# Mutating an antibody Fv against a Bacteroidaceae HTH domain-containing protein

The chemical problem here is a mixed surface. This site on an HTH domain-containing protein from Bacteroidaceae is largely helical, and it puts arginines and acids close to aromatic and aliphatic side chains. An antibody has to cover the greasy parts while compensating any polar groups it takes out of water. All structures and binding outcomes below are computed, not measured.

Target sequence: MNTLVQLHRILELHQLIRSERTGHYTDLAAKLHVSVRTISNYFDELREMGAKIGFDELHTTYYYKNGFDMVYRFEIKVSSTEDNMLREEPTRISDG

Starting Fv: VH: QVQLVQSGAEVKKPGSSVKVSCKASGGTFSNFEISWVRQAPGQGLEWMGWIYAGNGDTNYAQKFQGRVIITADESSNTAYMELNSLKSEDTAVYYCAKEEFSYDPDDPSDLALYLGIWGQGTMVTVSS VL: DIVLTQTPLSLPVSLGDQASISCRSSQSLLHSSGKSRLHWYLQKPGQSPKLLIYKASDRASGVPDRFSGSGSGTDFTLKISRVEAEDLGVYFCSQSYKPDSETFGAGTKLELK

This is the structural model for those sequences.
């Protein structure tokens, strides 16, 4: 749960940097409703993934100096009741 | 100007708990990140954990995980540190401190953390 | 956890002496930005710690230029070019390279001979 919240936050930060709509780091903290420590941690994580981050003082925004993009795909799979019943022949008791 | 004022000294018995308060004045408390650091007599500094007052996010040093609870109350601009199952080795001065961040014009994404504003400290003595 | 080892633990001086305090980290504190996340604090007798130097070499606001920090990676030094009475106390290095597990050195007590 905490990990999923962190993932959502870093993905949102990524989109703000990519779209060049971040503001200053204090604006980022406010937009994401996190501490500046968390923003700093996310910058470090993005850089560890290969991002090169600059700051445009004229437009007051962070941006990627390289073509960094982060693409995530999540799949959640839950066995259906039908799958569970099909794994073994149900012992049909003629009660039903 | 941000200031942190802590609650008064406490004397506790082993096995009990202590809750130290840290009242902030100045600035916007919901933007504060408060760390707790302790110092046993004649010893060095030991970081215990932090809280972001705005959303309640916390992180605790491994040594204190399970014994420490850090909270913040925005209505009173006060952070709290509670330490449970006290032992004599928990005798220390407990500090709250506000995290500060450097801004580097040559690399604005390098946001280094340091403890910029400290409370006056709260002595907690654990003795039978 | 990142261990910071300070030497010496006690440094007796006369006023006007130069002083040098070492901090060694168990692993590199060098950030990908080229800066090291190592900070120095002074705790004067009976007071709370106060920041002196951040990112190895940057002086905090109001800190006199007789204080200088140097080093990168694992080895760091705090120098005081001319010790004054107000400089007496315990100096701590700290690291924020791992910001959710900050650590401190054991301290160096700067005291009069």
């Amino acid at each position: 749960m905490n990990t999923l919240v962190q993932l959502h936050r870093i993905l949102e930060l990524h989109q703000l940097i990519r779209s060049e709509r971040t503001g200053h780091y204090t604006d980022l903290a406010a937009k994401l409703h996190v501490s500046v420590r968390t923003i700093s941690n996310y910058f470090d994580e993005l850089r560890e993934m290969g991002a090169k981050i600059g700051f445009d003082e004229l437009h007051t925004t962070y941006y990627y100096k390289n073509g960094f993009d982060m693409v995530y795909r999540f799949e959640i799979k839950v066995s259906s009741t039908e799958d569970n019943m099909l794994r073994e022949e149900p012992t049909r008791i003629s009660d039903g | 100007q941000v200031q942190l004022v802590q609650s008064g000294a406490e004397v506790k018995k082993p096995g009990s708990s202590v809750k130290v308060s840290c009242k902030a004045s100045g600035g916007t408390f919901s933007n504060f990140e408060i760390s707790w650091v302790r110092q046993a007599p004649g010893q060095g500094l030991e970081w215990m954990g932090w809280i972001y007052a705005g959303n309640g996010d916390t992180n605790y040093a491994q040594k204190f995980q399970g014994r420490v609870i850090i909270t913040a109350d925005e209505s009173s601009n006060t952070a709290y540190m509670e330490l449970n199952s006290l032992k004599s080795e928990d005798t220390a001065v407990y500090y709250c401190a506000k995290e500060e961040f450097s801004y580097d014009p040559d690399d604005p994404s390098d946001l280094a953390l340091y403890l910029g504003i400290w409370g006056q400290g709260t002595m907690v003595t654990v003795s039978s | 956890d990142i261990v910071l080892t300070q030497t010496p633990l006690s440094l007796p001086v006369s006023l006007g002496d130069q002083a040098s305090i070492s901090c060694r980290s168990s692993q590199s504190l060098l950030h990908s930005s080229g800066k090291s996340r190592l900070h120095w604090y002074l705790q004067k007798p009976g007071q709370s710690p106060k920041l002196l130097i951040y990112k190895a070499s940057d002086r905090a606001s109001g800190v006199p230029d007789r204080f200088s920090g140097s080093g990168s990676g694992t080895d760091f030094t705090l120098k005081i070019s001319r010790v004054e009475a107000e400089d007496l106390g315990v100096y701590f290095c700290s690291q924020s390279y791992k910001p959710d597990s900050e650590t401190f050195g054991a301290g160096t007590k700067l005291e009069l001979k």

Numbering is sequential along each chain. Each variant is built on the best design so far, the template, and compared with it.

## Heavy-chain D57T and F101S

Heavy-chain D57, in CDR-H2, forms a salt bridge with target R9, while F101, in CDR-H3, lies against target V36 and R37. Mutating them to threonine and serine tightens the predicted grip, and this variant becomes the template.

T57 only grazes target M1, but S101 packs on target Y25 and hydrogen-bonds to it. That polar contact may offset the losses, which include the R9 bridge and light-chain D100's bridge to target R37. Neither mutation can be credited alone.

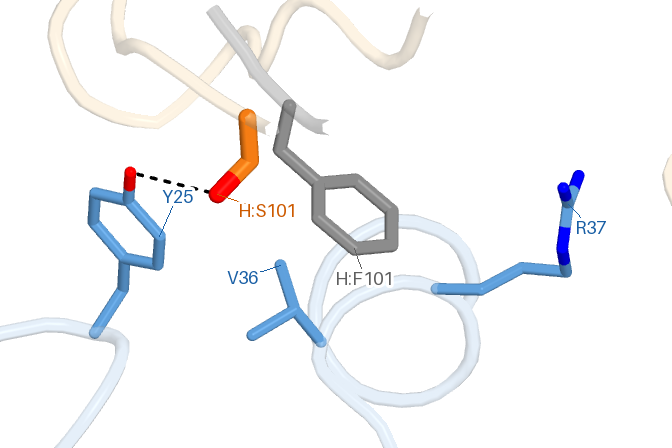
Heavy-chain F101S near target Y25, V36 and R37, with old side chains gray, new ones orange and target residues blue throughout the close-ups. Only one of the repeated predictions is pictured each time, with dashes for its possible hydrogen bonds; the text goes by what most predictions agree on, which may be fewer bonds.

## Heavy-chain Y52I and P108S

Heavy-chain Y52, in CDR-H2, rests on target V34 and S35. P108, in CDR-H3, packs on target F55 and Y62, with a backbone hydrogen bond to Y62. The variant behaves as a severely compromised binder in the prediction.

No reliable pose emerges, so there are no new contacts to read. Losing proline may loosen the loop and its fit against the aromatics, though Y52I could contribute.

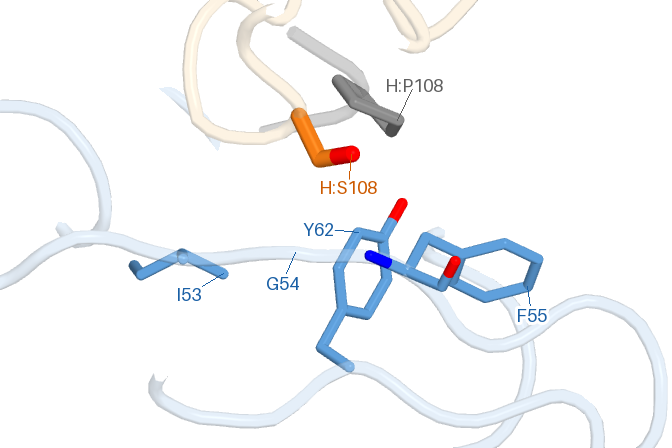
Heavy-chain P108S beside target I53, G54, F55 and Y62.

## Heavy-chain Y52F, S101R and S109A

Heavy-chain Y52 covers target V34 and S35, and S101 bonds to target Y25. S109, in CDR-H3, packs on target F43 and I53 and hydrogen-bonds to R47. Computed binding is essentially unaltered, and the template stays.

F52 and A109 keep the packing, suggesting that neither hydroxyl is essential, although the bonds to R47 go. R101 spreads over target Y25, V36 and R37, where extra contact may be cancelled by repulsion between the arginines.

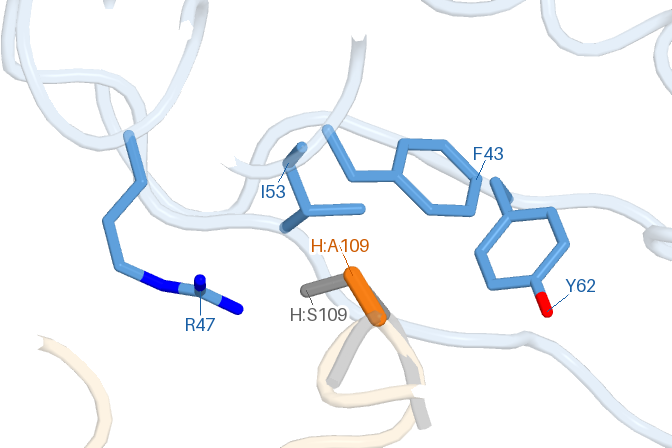
Heavy-chain S109A with target F43, R47, I53 and Y62.

## Heavy-chain D110M and L111S, light-chain S33Y

In CDR-H3, heavy-chain D110 just brushes target R47, while L111 packs against target Y25, S40 and F43. Light-chain S33 has no consistent contact. This variant is predicted to underperform the template badly.

Its placement on the target is uncertain. I suspect L111S, since serine cannot replace leucine's hydrophobic bulk against the aromatic rings, but it is not tested alone.

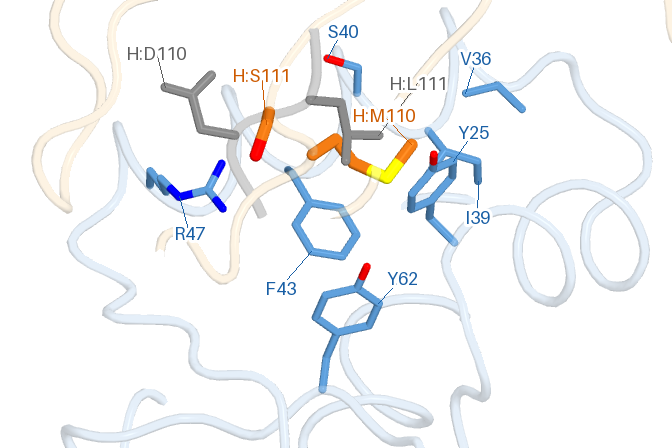
Heavy-chain L111S and D110M with target Y25, V36, I39, S40, F43, R47 and Y62.

## Heavy-chain Y52T, T57F and D110P

Heavy-chain Y52 sits on target V34 and S35, whereas T57 and D110 make only glancing contact with target M1 and R47, respectively. Swapped into the template, these mutations severely impair predicted binding.

Again the model finds no dependable pose. Proline could distort the CDR-H3 backbone next to L111, or the CDR-H2 mutations could spoil that loop's fit.

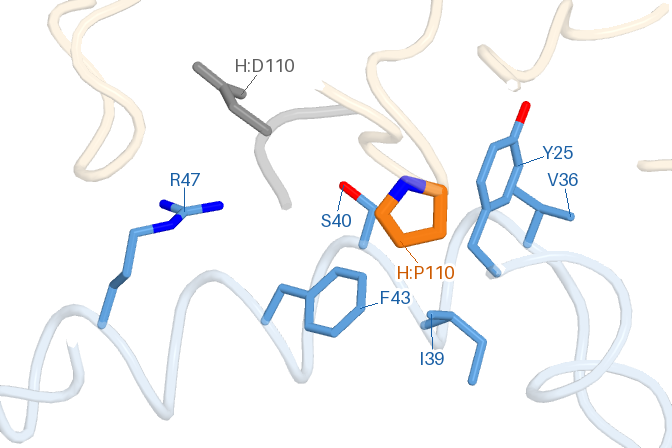
Heavy-chain D110P, with the variant overlaid on the template's pose, near target Y25, V36, I39, S40, F43 and R47.

## Heavy-chain T57F and L113H

Heavy-chain T57 skims target M1, and L113, in CDR-H3, leans on target R37. With phenylalanine and histidine in their places, the predicted grip loosens sharply.

F57 finds no steady partner. H113 touches target V36, R37 and S40, but heavy-chain E33 loses its salt bridge to R37, and S101 leaves target Y25. A polar ring may fit poorly where leucine sat. However, T57F also appears in the previous variant and could share the blame.

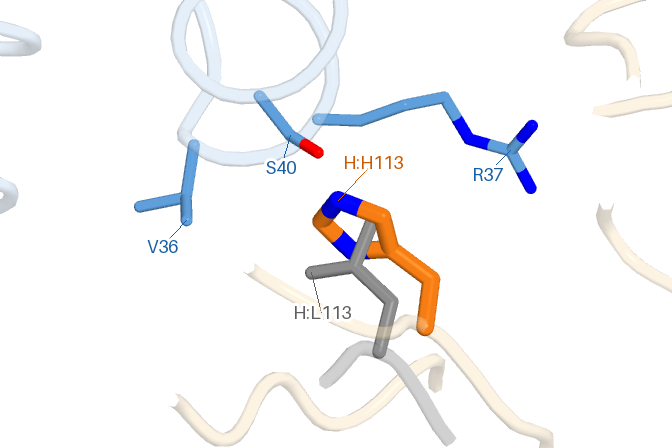
Heavy-chain L113H next to target V36, R37 and S40.

## Heavy-chain D107E, light-chain K98M and P99S

Heavy-chain D107 lightly touches target R47 and I53. In CDR-L3, light-chain K98 has no steady contact, and P99 grazes target N41. The variant is modelled as an improved binder and becomes the template.

Light-chain S99 hydrogen-bonds to target N41 and, through its backbone, to target R37, although light-chain E102 loses its bridge to that arginine. E107 and M98 add no contacts. Serine offers donors that proline lacks, making P99S a plausible but unisolated cause.

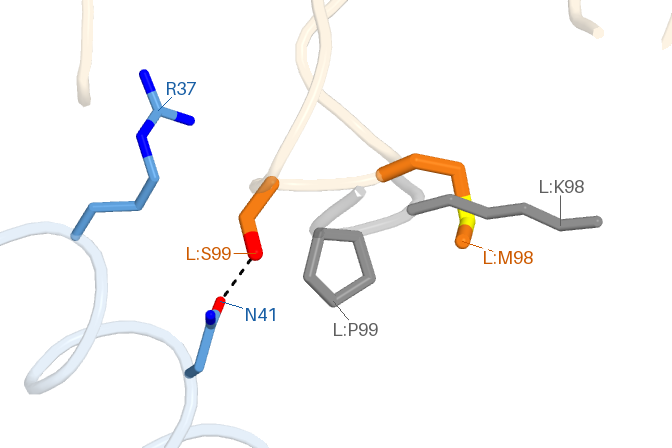
Light-chain P99S and K98M with target R37 and N41.

## Heavy-chain Y52Q, light-chain S101A

In this template, heavy-chain Y52 packs on target V34 and S35 and bonds to the V34 backbone. Light-chain S101 barely reaches target R37. Computed binding is weaker.

Neither replacement holds a steady contact, and heavy-chain E33 and W50 move from target R37 toward target S35, costing the E33 salt bridge. Flexible glutamine may fail to settle where the ring lay, though S101A could also matter.

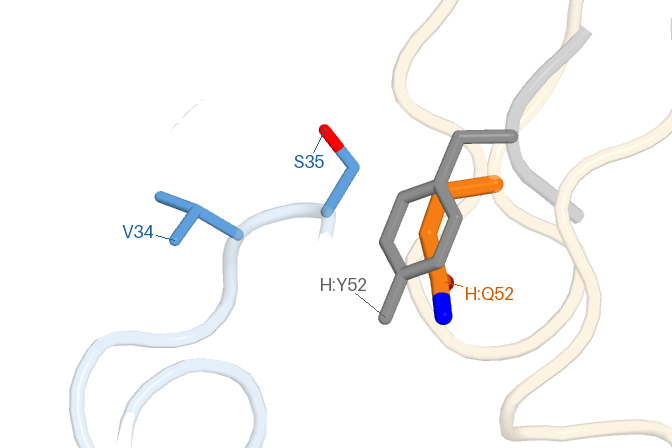
Heavy-chain Y52Q beside target V34 and S35.

## Heavy-chain F32L, E99D and G116A

Heavy-chain E99, at the base of CDR-H3, forms a salt bridge with target R37. F32 and G116 have no lasting target contacts. The variant underperforms the template in the prediction.

D99 keeps the bridge, and L32 and A116 stay off the target. Elsewhere, hydrogen bonds from heavy-chain S101 to target Y25 and from light-chain D100 to target N41 disappear. The shorter acid or altered loop packing may shift the fit, but the contacts do not settle which.

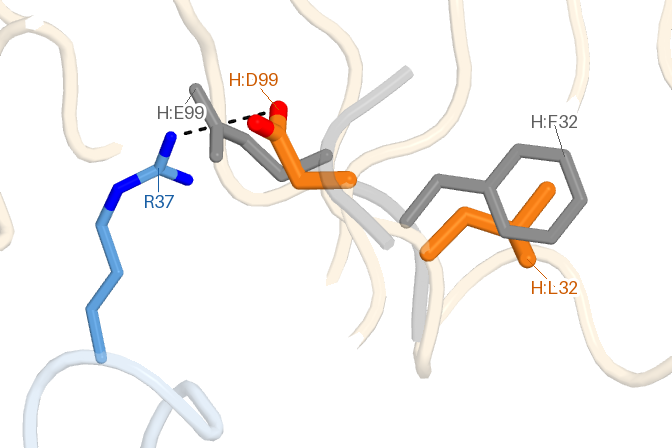
Heavy-chain E99D and F32L with target R37.

## Heavy-chain W50Q and L113V

Heavy-chain W50, in CDR-H2, and L113 both pack against target R37. Swapping in glutamine and valine boosts predicted binding, so both are carried forward.

The smaller side chains still pack on R37. Heavy-chain E33 gives up its salt bridge there, settles on target S35 and V36, and bonds to the V36 backbone. Less bulk may let the arginine seat better. E33 shifts similarly in weaker variants, so its move alone does not explain the gain.

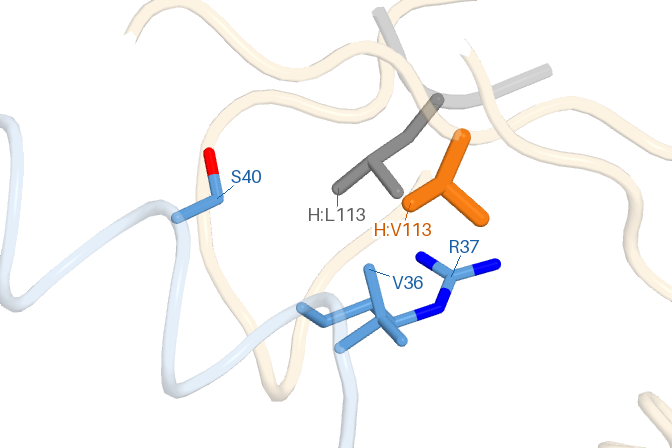
Heavy-chain L113V with target V36, R37 and S40.

## Heavy-chain P108L, light-chain R37D and Y97K

Heavy-chain P108 packs on target F55 and bonds through its backbone to Y62. Light-chain R37 bridges to target D44 while sitting near the like-charged target R47, and the light-chain Y97 backbone bonds to target N41. These mutations greatly loosen the predicted grip.

No trustworthy pose results. Light-chain R37D would put an acid opposite target D44, which may outweigh any relief near R47. The CDR-H3 proline is also gone again.

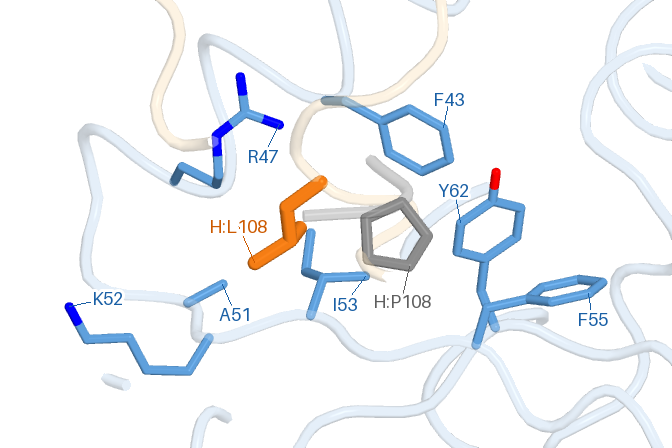
Heavy-chain P108L, with the variant superposed on the template's pose, near target F43, R47, A51, K52, I53, F55 and Y62.

## Heavy-chain E33D and N59H

Heavy-chain E33, in CDR-H1, packs on target S35 and V36 and bonds to the V36 backbone. N59, in CDR-H2, hydrogen-bonds to target S35. The variant behaves as a poorer binder in the model.

D33 keeps only the S35 packing, and H59 merely brushes target T38. Aspartate is probably too short to reach the backbone, and histidine does not reproduce asparagine's bond.

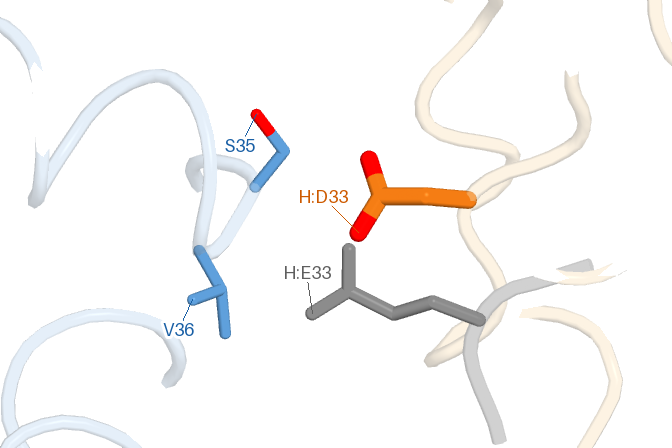
Heavy-chain E33D against target S35 and V36.

## Heavy-chain Y52A, light-chain S96T

Heavy-chain Y52 now packs on target A29, while light-chain S96 grazes target R37. Computed binding is about the same, and the template is kept.

A52 touches target S35, and T96 remains peripheral. Heavy-chain N55 gains a bond to the target V34 backbone, while light-chain Y97 loses its bond to target N41. The ring therefore seems dispensable in this template, perhaps because its neighbours compensate.

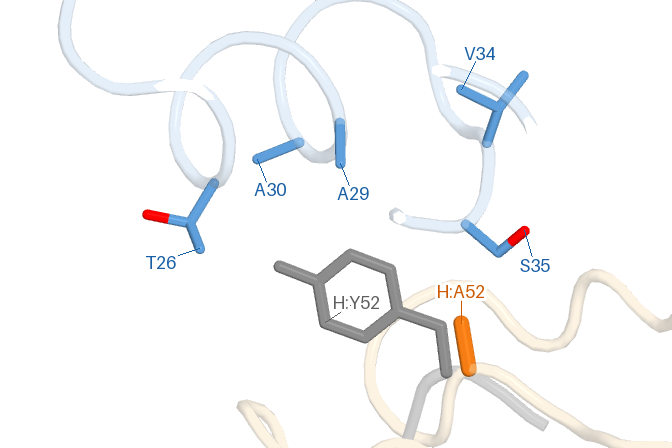
Heavy-chain Y52A near target T26, A29, A30, V34 and S35.

## Heavy-chain N55R and L115V

Heavy-chain N55, in CDR-H2, packs on target H33, and L115, in CDR-H3, only skirts target R37. The variant is predicted to fall far short of the template.

R55 still touches H33, while V115 has no steady contact. Heavy-chain S35 and W47 both lose their contacts with target R37. L115 may help shape the space around that arginine, or R55 may displace CDR-H2, but the contacts hardly explain so large a drop.

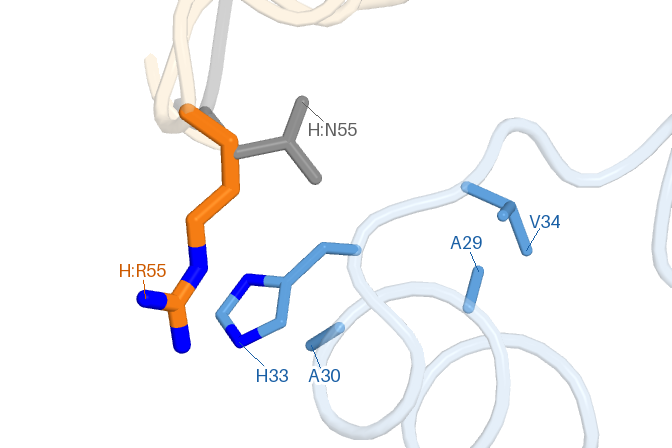
Heavy-chain N55R with target A29, A30, H33 and V34.

## Heavy-chain Y52E, E99T and P108T

Heavy-chain Y52 rests on target A29, E99 pairs with target R37, and P108 contacts target F55 and Y62. Introduced together, these mutations strongly impair predicted binding.

The pose shifts. E52 hydrogen-bonds to target S35 and T38, but T99 cannot form a salt bridge, and T108 only grazes target I53. The new bonds apparently cannot make up for losing both the charge pair and the aromatic packing.

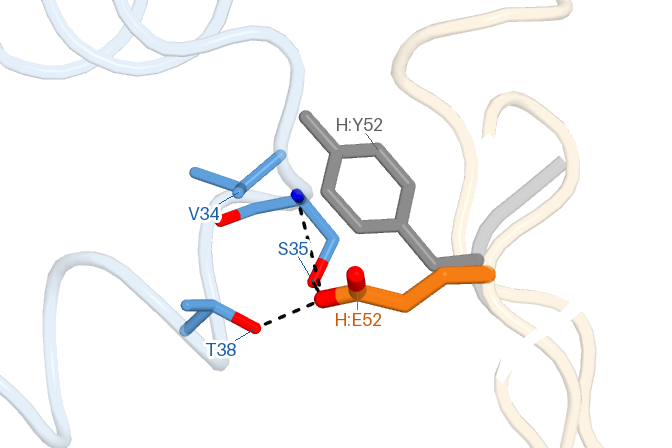
Heavy-chain Y52E near target V34, S35 and T38, with the previous binder overlaid on the new pose.

## Heavy-chain D110Y, light-chain Y97E

Heavy-chain D110 sits at the fringe of target R47, and light-chain Y97 bonds to target N41 through its backbone. These mutations leave the predicted grip much as it was, and are not retained.

Y110 just brushes target D44 and R47, and E97 keeps the backbone bond. Both changes are probably tolerated because neither original side chain does much at the interface.

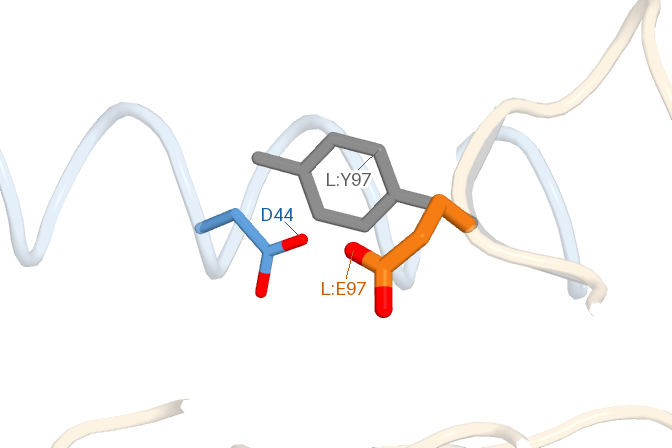
Light-chain Y97E with target D44.

## What the predictions favor at this site

The best design carries heavy-chain W50Q, D57T, F101S, D107E and L113V, plus light-chain K98M and P99S. It is predicted to bind far better than the starting Fv, with a confidently modelled interface.

Final Fv: VH: QVQLVQSGAEVKKPGSSVKVSCKASGGTFSNFEISWVRQAPGQGLEWMGQIYAGNGTTNYAQKFQGRVIITADESSNTAYMELNSLKSEDTAVYYCAKEESSYDPDEPSDLAVYLGIWGQGTMVTVSS VL: DIVLTQTPLSLPVSLGDQASISCRSSQSLLHSSGKSRLHWYLQKPGQSPKLLIYKASDRASGVPDRFSGSGSGTDFTLKISRVEAEDLGVYFCSQSYMSDSETFGAGTKLELK

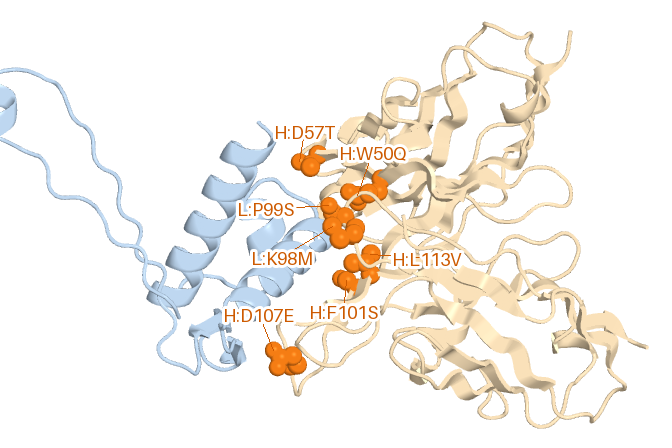
The final complex, with the target pale blue, the binder pale orange and side chains that differ from the start as orange spheres.

Around target R37, the predictions favor acids at heavy-chain 99 and light-chain 102, both bridging to it in the final model. Moderately sized neighbours suit it, such as heavy-chain Q50 and V113.

The target's aromatic patch favors the CDR-H3 arrangement of P108 on F55, a small residue at 109 against F43 and I53, and L111 on Y25 and F43. Every variant replacing P108 or L111 is computed to be far weaker, though always alongside other mutations.

The polar edges favor hydrogen-bonding groups with the right reach: heavy-chain S101 for target Y25, E33 for the target V36 backbone, N59 for target S35, and light-chain S99 for target N41. Light-chain R37 supplies the positive partner for target D44.

Heavy-chain 52 and 110 and light-chain 97 tolerate some substitutions. The predictions argue against reversing the charge opposite target D44, shortening or removing the heavy-chain acids at 33 and 99, and placing bulky residues at heavy-chain 55 or 57 or histidine at 113. Each of those cautions is inferred from mutations made in combination.